# A helical minibinder against a bacterial ATP-grasp protein

An aspartate on a strand of this bacterial ATP-grasp domain-containing protein offered a binder both a charged side chain and an accessible backbone, with nonpolar residues close by.

Target sequence: MNSLTEFESKRLLSKFGLVSCNESTAKNYEEAAAAALEVGYPIVLKISGDGTEHKSELGGVKLGINNQDELSVAFNNMVVNNSEVSEFLICEHIVGKREFIAGYHIDKDFGPTIMFGLGGIFAEAISDASFRLLPCSREELLRMVYELKSNALLNEFRSEPDVDLEALADTLEAIAKCGLEDPLIEAIDVNPIVISGNRPVAVDALVIKS

Starting minibinder, 63 residues: MLTEIERAEYRNFYRVRRRQIMVKFIKAKKEAIEAGDDEAVDEAEENKEENYEKLFEKYEKYF

The two are predicted to dock like this:
């Protein structure tokens, strides 16, 4: 059973229409600085690739990097704290007040399923999530979104506009199609999906294969 | 007192730990299914839920 990296997971899902943040990998500071200029500040710096499963401390992610001086400090700190890591991910820093989670897994009794839920603590600890057996229609994907107890968040929230529901359906379809395309895929986890303005953006993703 | 950026970094750490729990669960469930051990499947599910609850209690203040 193998986990793809975040970068690999988002690239795979993008082939099916997933919208994620702008990003690029880097092996060293020179590449990271070039990636940051291409992606555009503010950025997020993350460790990536092999060895990341042993890095559960705060030193594996740095948010809100606004310029090259801040990147230099963050990169040096990250290398010192994660000396066995040889790959880094430079991502656009996506900001939004609403977060969701979506996922795919194979249920032992029902086969492929898709999930959509409120992001953060609610998807794991509270029953504010909805599910569908796959395959299902785009209409069913939209129904599962509206089944959330917290579906009021799909409307204007704290000065953020209504969520673009067609874009959200595209996100769910991308996850469903990706999982169904390859029988070796055991699970997909897209968390968080941040609403930037009106559009859902997959900030992080994990694909697990057998 | 933590800044909003620092709080968001703790939320990211929470997501990393949650994924570690999910990966362990998927592995345990697959092994149990291959062995035909329905009780082990149920145990894996219960362990996942218990660990998610413990993780939530530790990190809820950052949300």

That aspartate, D189, faced the binder's first helix. Each trial was compared with the reference, the best design up to that point. All structures and effects on binding described here were predicted by computer, and none was measured in a laboratory.

## Trial 1: K29E

Binder K29, late in the first helix, hydrogen-bonded to the backbone of target I106. With glutamate there, predicted affinity fell sharply. The variant could not be placed reliably, perhaps because a carboxylate reverses the charge and cannot donate a hydrogen bond.

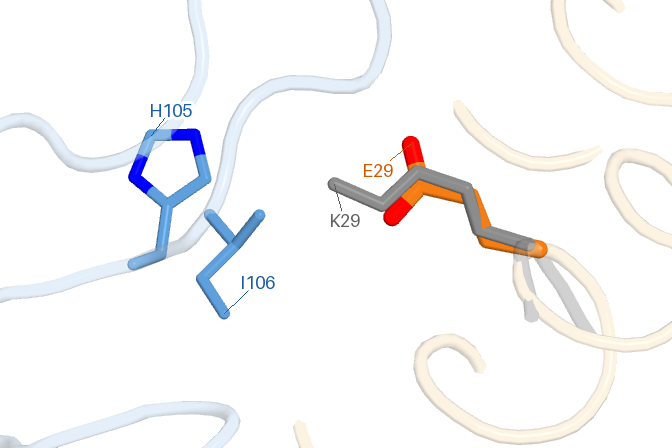
K29E laid onto the reference pose near target H105 and I106, with the old side chain gray, the new one orange and target residues blue. Dashes in these pictures mark polar contacts in a single prediction; a bond that most other predictions lack is treated as absent in the text.

## Trial 2: F13V

The ring of binder F13 rested against target loop residues S56 and E57. Valine improved the modelled interface, and this variant became the reference. V13 touched target E57 and L58, suggesting that a compact nonpolar group fitted this surface more comfortably.

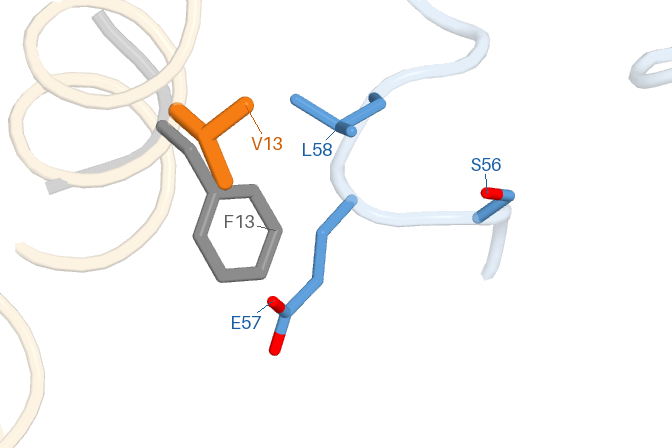
F13V beside target S56, E57 and L58.

## Trial 3: K30H

Binder K30 formed a salt bridge with target E186. Predicted affinity decreased on mutation to histidine. H30 lay against target M1 without the bridge, probably because histidine is shorter and mostly uncharged.

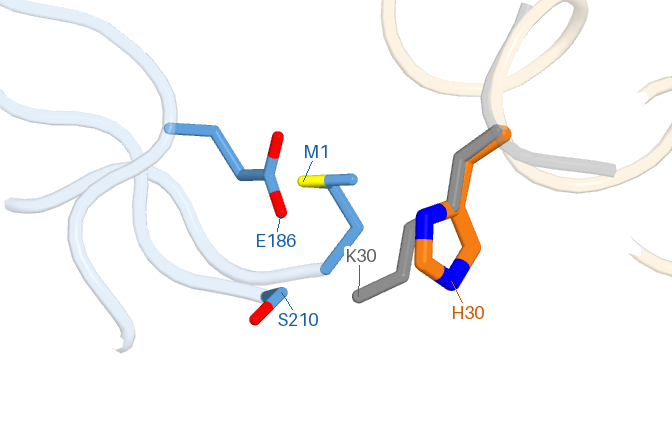
K30H with target M1, E186 and S210.

## Trial 4: E9T

Early in the first helix, binder E9 lay against target K62 and L63, pairing with the lysine's charge and hydrogen-bonding to the leucine's backbone. Threonine caused a large fall in predicted affinity. No dependable binding arrangement emerged, and a short, neutral side chain presumably could not replace those bonds.

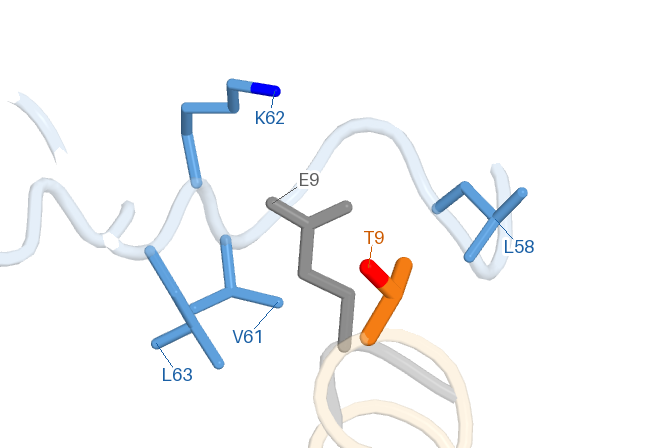
E9T superimposed on the reference pose near target V61, K62 and L63.

## Trial 5: R19T

Binder R19 formed salt bridges with target D189 and D204, hydrogen-bonded to the backbone of D189 and N191, and touched A205 and L206. With threonine, the modelled interface deteriorated severely. The binder's placement became uncertain, plausibly because this network called for arginine's reach and charge.

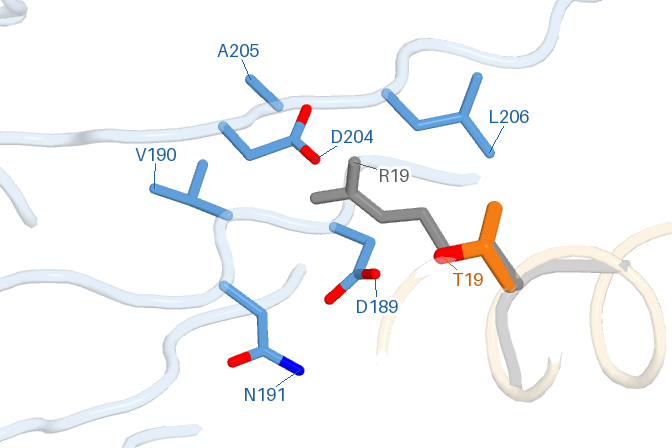
R19T laid onto the reference pose among target D189, N191, D204 and L206.

## Trial 6: V16K and M22F

Binder V16 had no consistent target contact, while M22 touched target D189. Predicted affinity rose, and both mutations were carried forward. K16 formed salt bridges with target E6 and D204, and F22 spread across A187, D189 and I208. Elsewhere, gains included binder I26 meeting target A187. Charge pairing and broader packing may both have helped, but their contributions could not be separated.

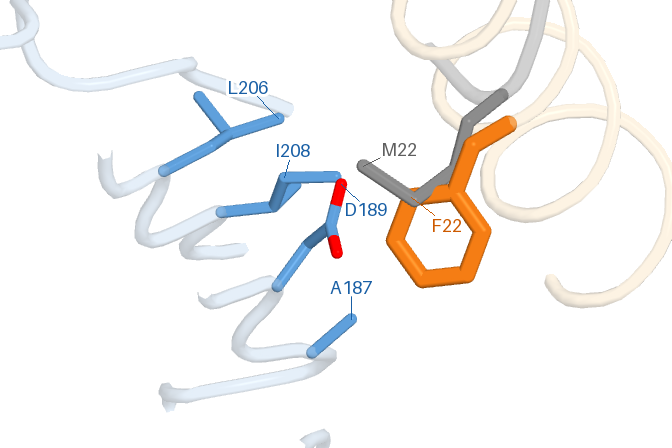
M22F beside target A187, D189, L206 and I208.

## Trial 7: E9W and K27E

Binder E9 bonded to target K62 and L63, whereas K27 only grazed target M1. Together the mutations brought a steep decrease in predicted affinity. The complex had no reliable geometry. Losing E9 was the likelier cause, given E9T, although the charge reversal at position 27 may have contributed.

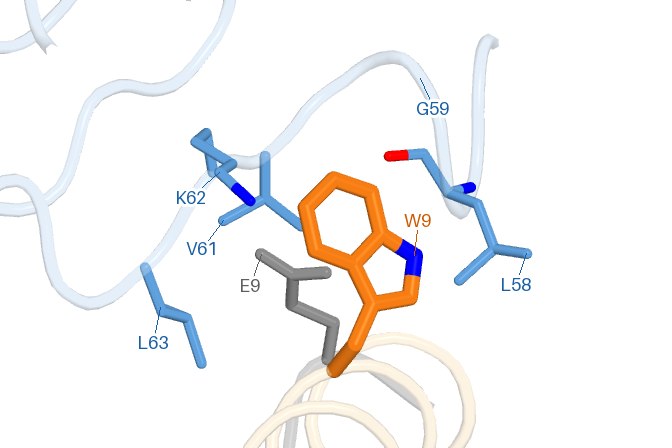
E9W overlaid on the reference pose near target L58, K62 and L63.

## Trial 8: A8Q and E9F

Binder A8 brushed target L63, next to the bonds made by E9. The modelled interface deteriorated greatly, leaving no trustworthy placement. A phenyl ring probably could not make up for the missing carboxylate, though the effect of A8Q remained unresolved.

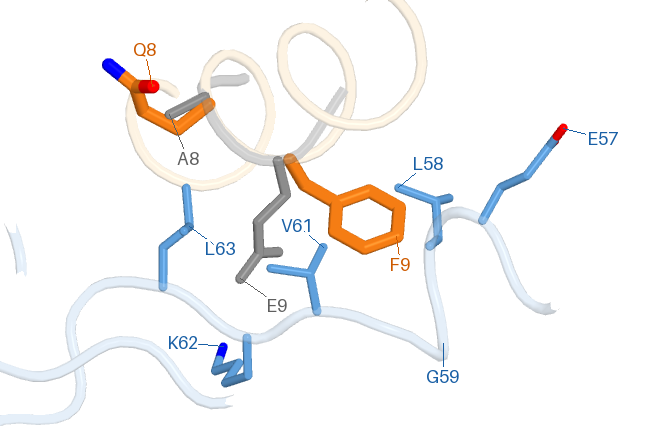
E9F and A8Q laid onto the reference pose near target V61, K62 and L63.

## Trial 9: K16H and R19S

Binder K16 and R19 together engaged the target's acidic cluster of E6, D189 and D204. Predicted affinity fell when both were replaced. H16 lay against target K55 and S56, while S19 scarcely reached D189 and L206. The lost salt bridges were the likely cost. The contacts did not explain why this pair fared less badly than R19T.

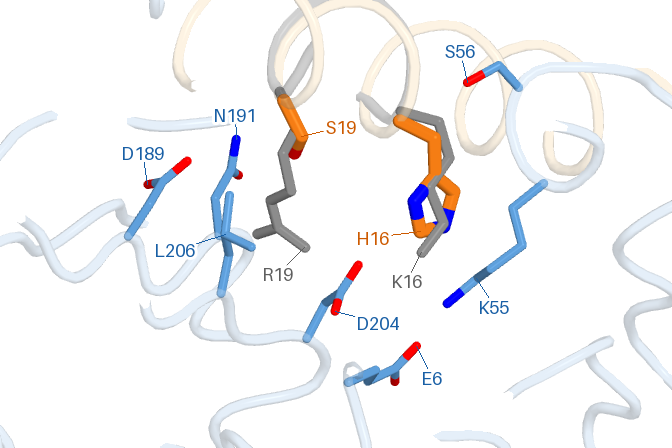
R19S and K16H with target E6, K55, S56, D189 and D204.

## Trial 10: N12W

Binder N12 touched target V61. Predicted affinity increased with tryptophan, which joined the reference. W12 covered target G60 as well as V61, suggesting that its broad ring suited the surface beside a glycine. Nearby, binder E9 gained contact with target V61, while binder V13 touched target S56 and binder R17 hydrogen-bonded to it.

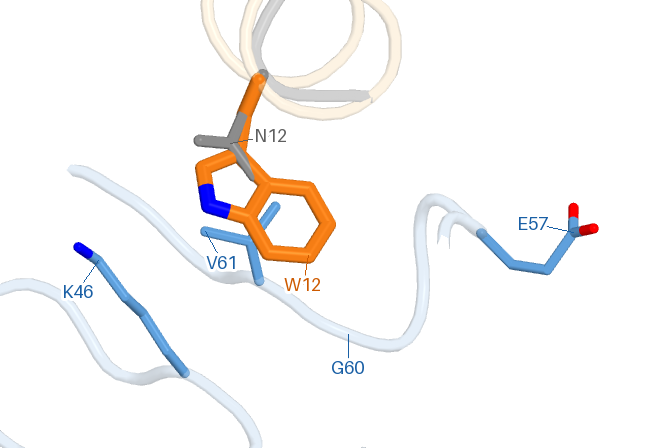
N12W beside target K46, G60 and V61.

## Trial 11: K16N and Y52K

Binder K16 bridged target E6 and D204 and touched S56; Y52, on the binder's second helix, leaned on target E124. The modelled interface deteriorated. N16 kept only the S56 contact, K52 hardly reached E124, and binder Q20 lost its hold on target H54. Removing the charge at position 16 was a plausible cause, although neither mutation was tested alone.

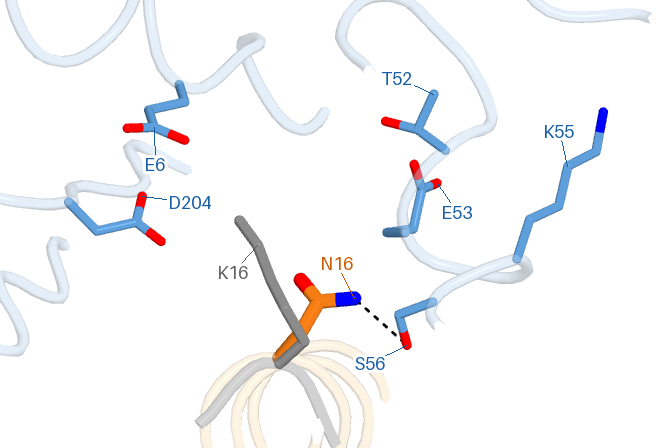
K16N with target E6, S56 and D204.

## Trial 12: R18K and Y52F

Binder R18 and Y52 both lay against target E124, with R18 also forming a salt bridge. A decrease in predicted affinity followed these mutations. K18 kept the bridge without the packing, and F52 made no lasting target contact. Charge alone therefore seemed insufficient around E124, though contacts with target S56 were also lost.

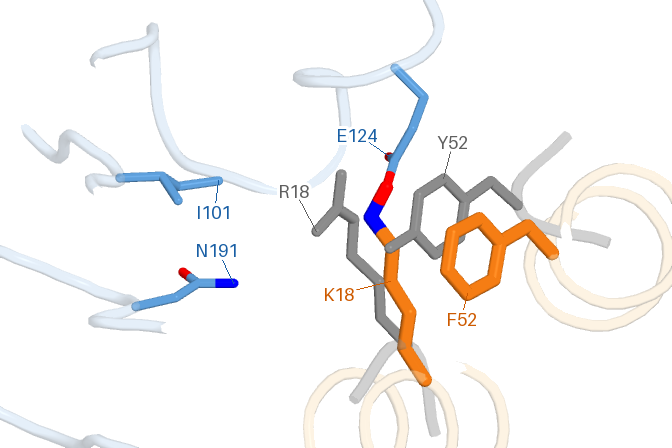
R18K and Y52F near target I101, E124 and N191.

## Trial 13: V13E

Binder V13 sat against target S56, E57 and L58. With glutamate, predicted affinity fell. E13 still touched E57 and L58 but not S56, with which binder K16 and R17 also lost contacts. An acid beside target E57 may have unsettled the fit along this loop.

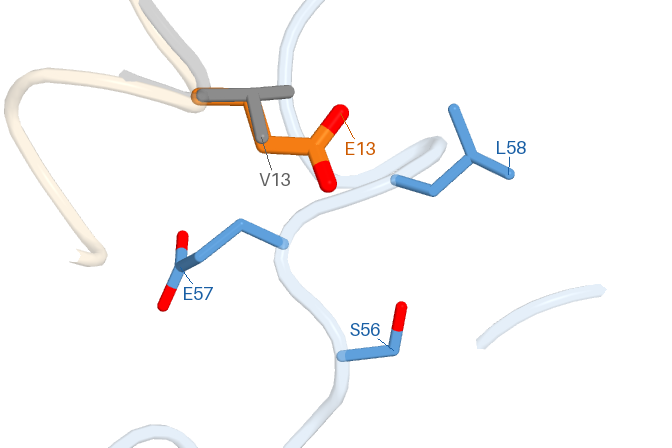
V13E beside target S56, E57 and L58.

## Trial 14: W12R and R18H

Binder W12 covered target G60 and V61, and binder R18 paired with target E124. The fall in predicted affinity was large. R12 touched target V61 and L63 but brought its positive charge close to K46, while H18 hydrogen-bonded to E124 without a salt bridge. Repulsion and the lost charge pair could each have contributed.

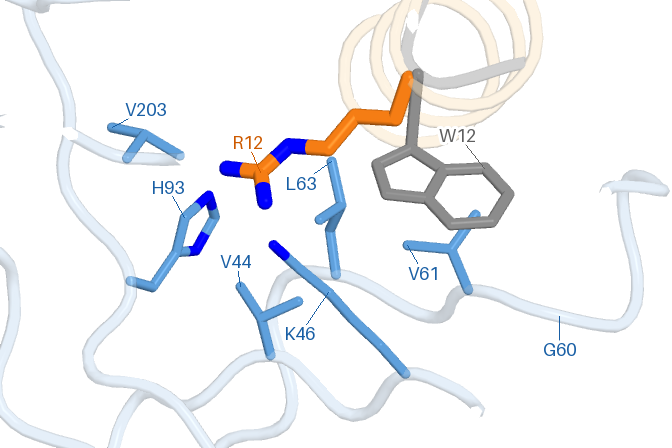
W12R among target K46, G60, V61 and L63.

## Trial 15: E9Q and R15W

Binder E9 paired with target K62; binder R15 paired with target E99 and lay against N191 and P192. The modelled interface deteriorated drastically, and no convincing complex was found. Each mutation removed a charge used in a salt bridge, so either or both could have been responsible.

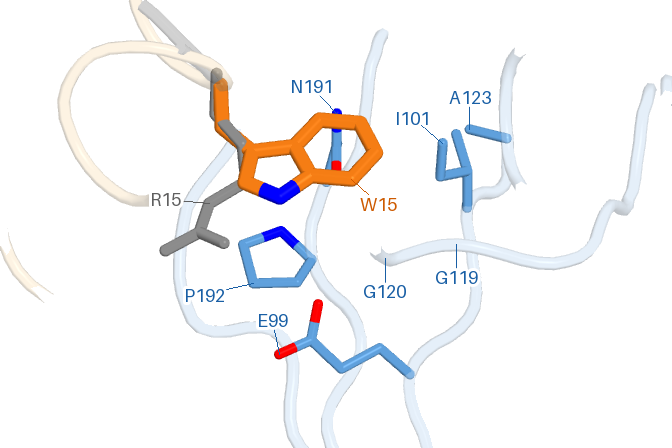
R15W superimposed on the reference pose near target E99, N191 and P192.

## The design with N12W, F13V, V16K and M22F

The best design was the variant from trial 10, whose predicted affinity was far above that of the start and whose interface was modelled with confidence.

Final sequence: MLTEIERAEYRWVYRKRRRQIFVKFIKAKKEAIEAGDDEAVDEAEENKEENYEKLFEKYEKYF

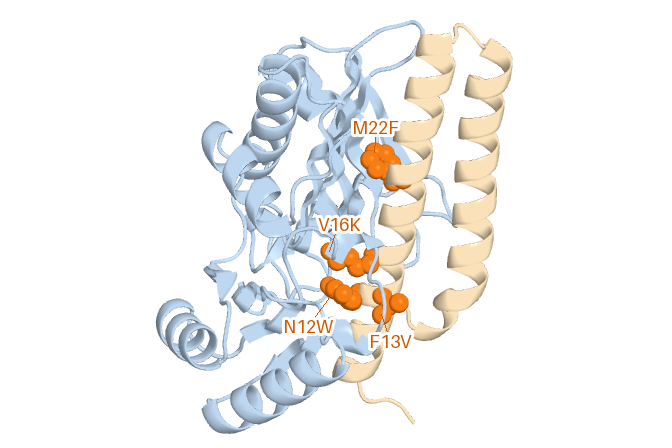
The final complex, with the target pale blue, the binder pale orange and side chains that differ from the start as orange spheres.

## What the target wanted

The predictions favored a first helix whose long, charged side chains complemented the target: binder E9 for target K62 and the L63 backbone, R19 for D189 and D204, K29 near the I106 backbone, and K30 for E186. Single mutations supported each of these. Support for binder R15, K16, R18 and second-helix Y52, all facing target acids, came only from paired mutations.

Nonpolar positions differed in preferred size. The models favored broad tryptophan at binder position 12, compact valine at 13 and, in combination with K16, phenylalanine at 22. They disfavored shortening or neutralizing the charged anchors, reversing the charge at 29, and placing like charges beside target E57 or, less certainly, K46.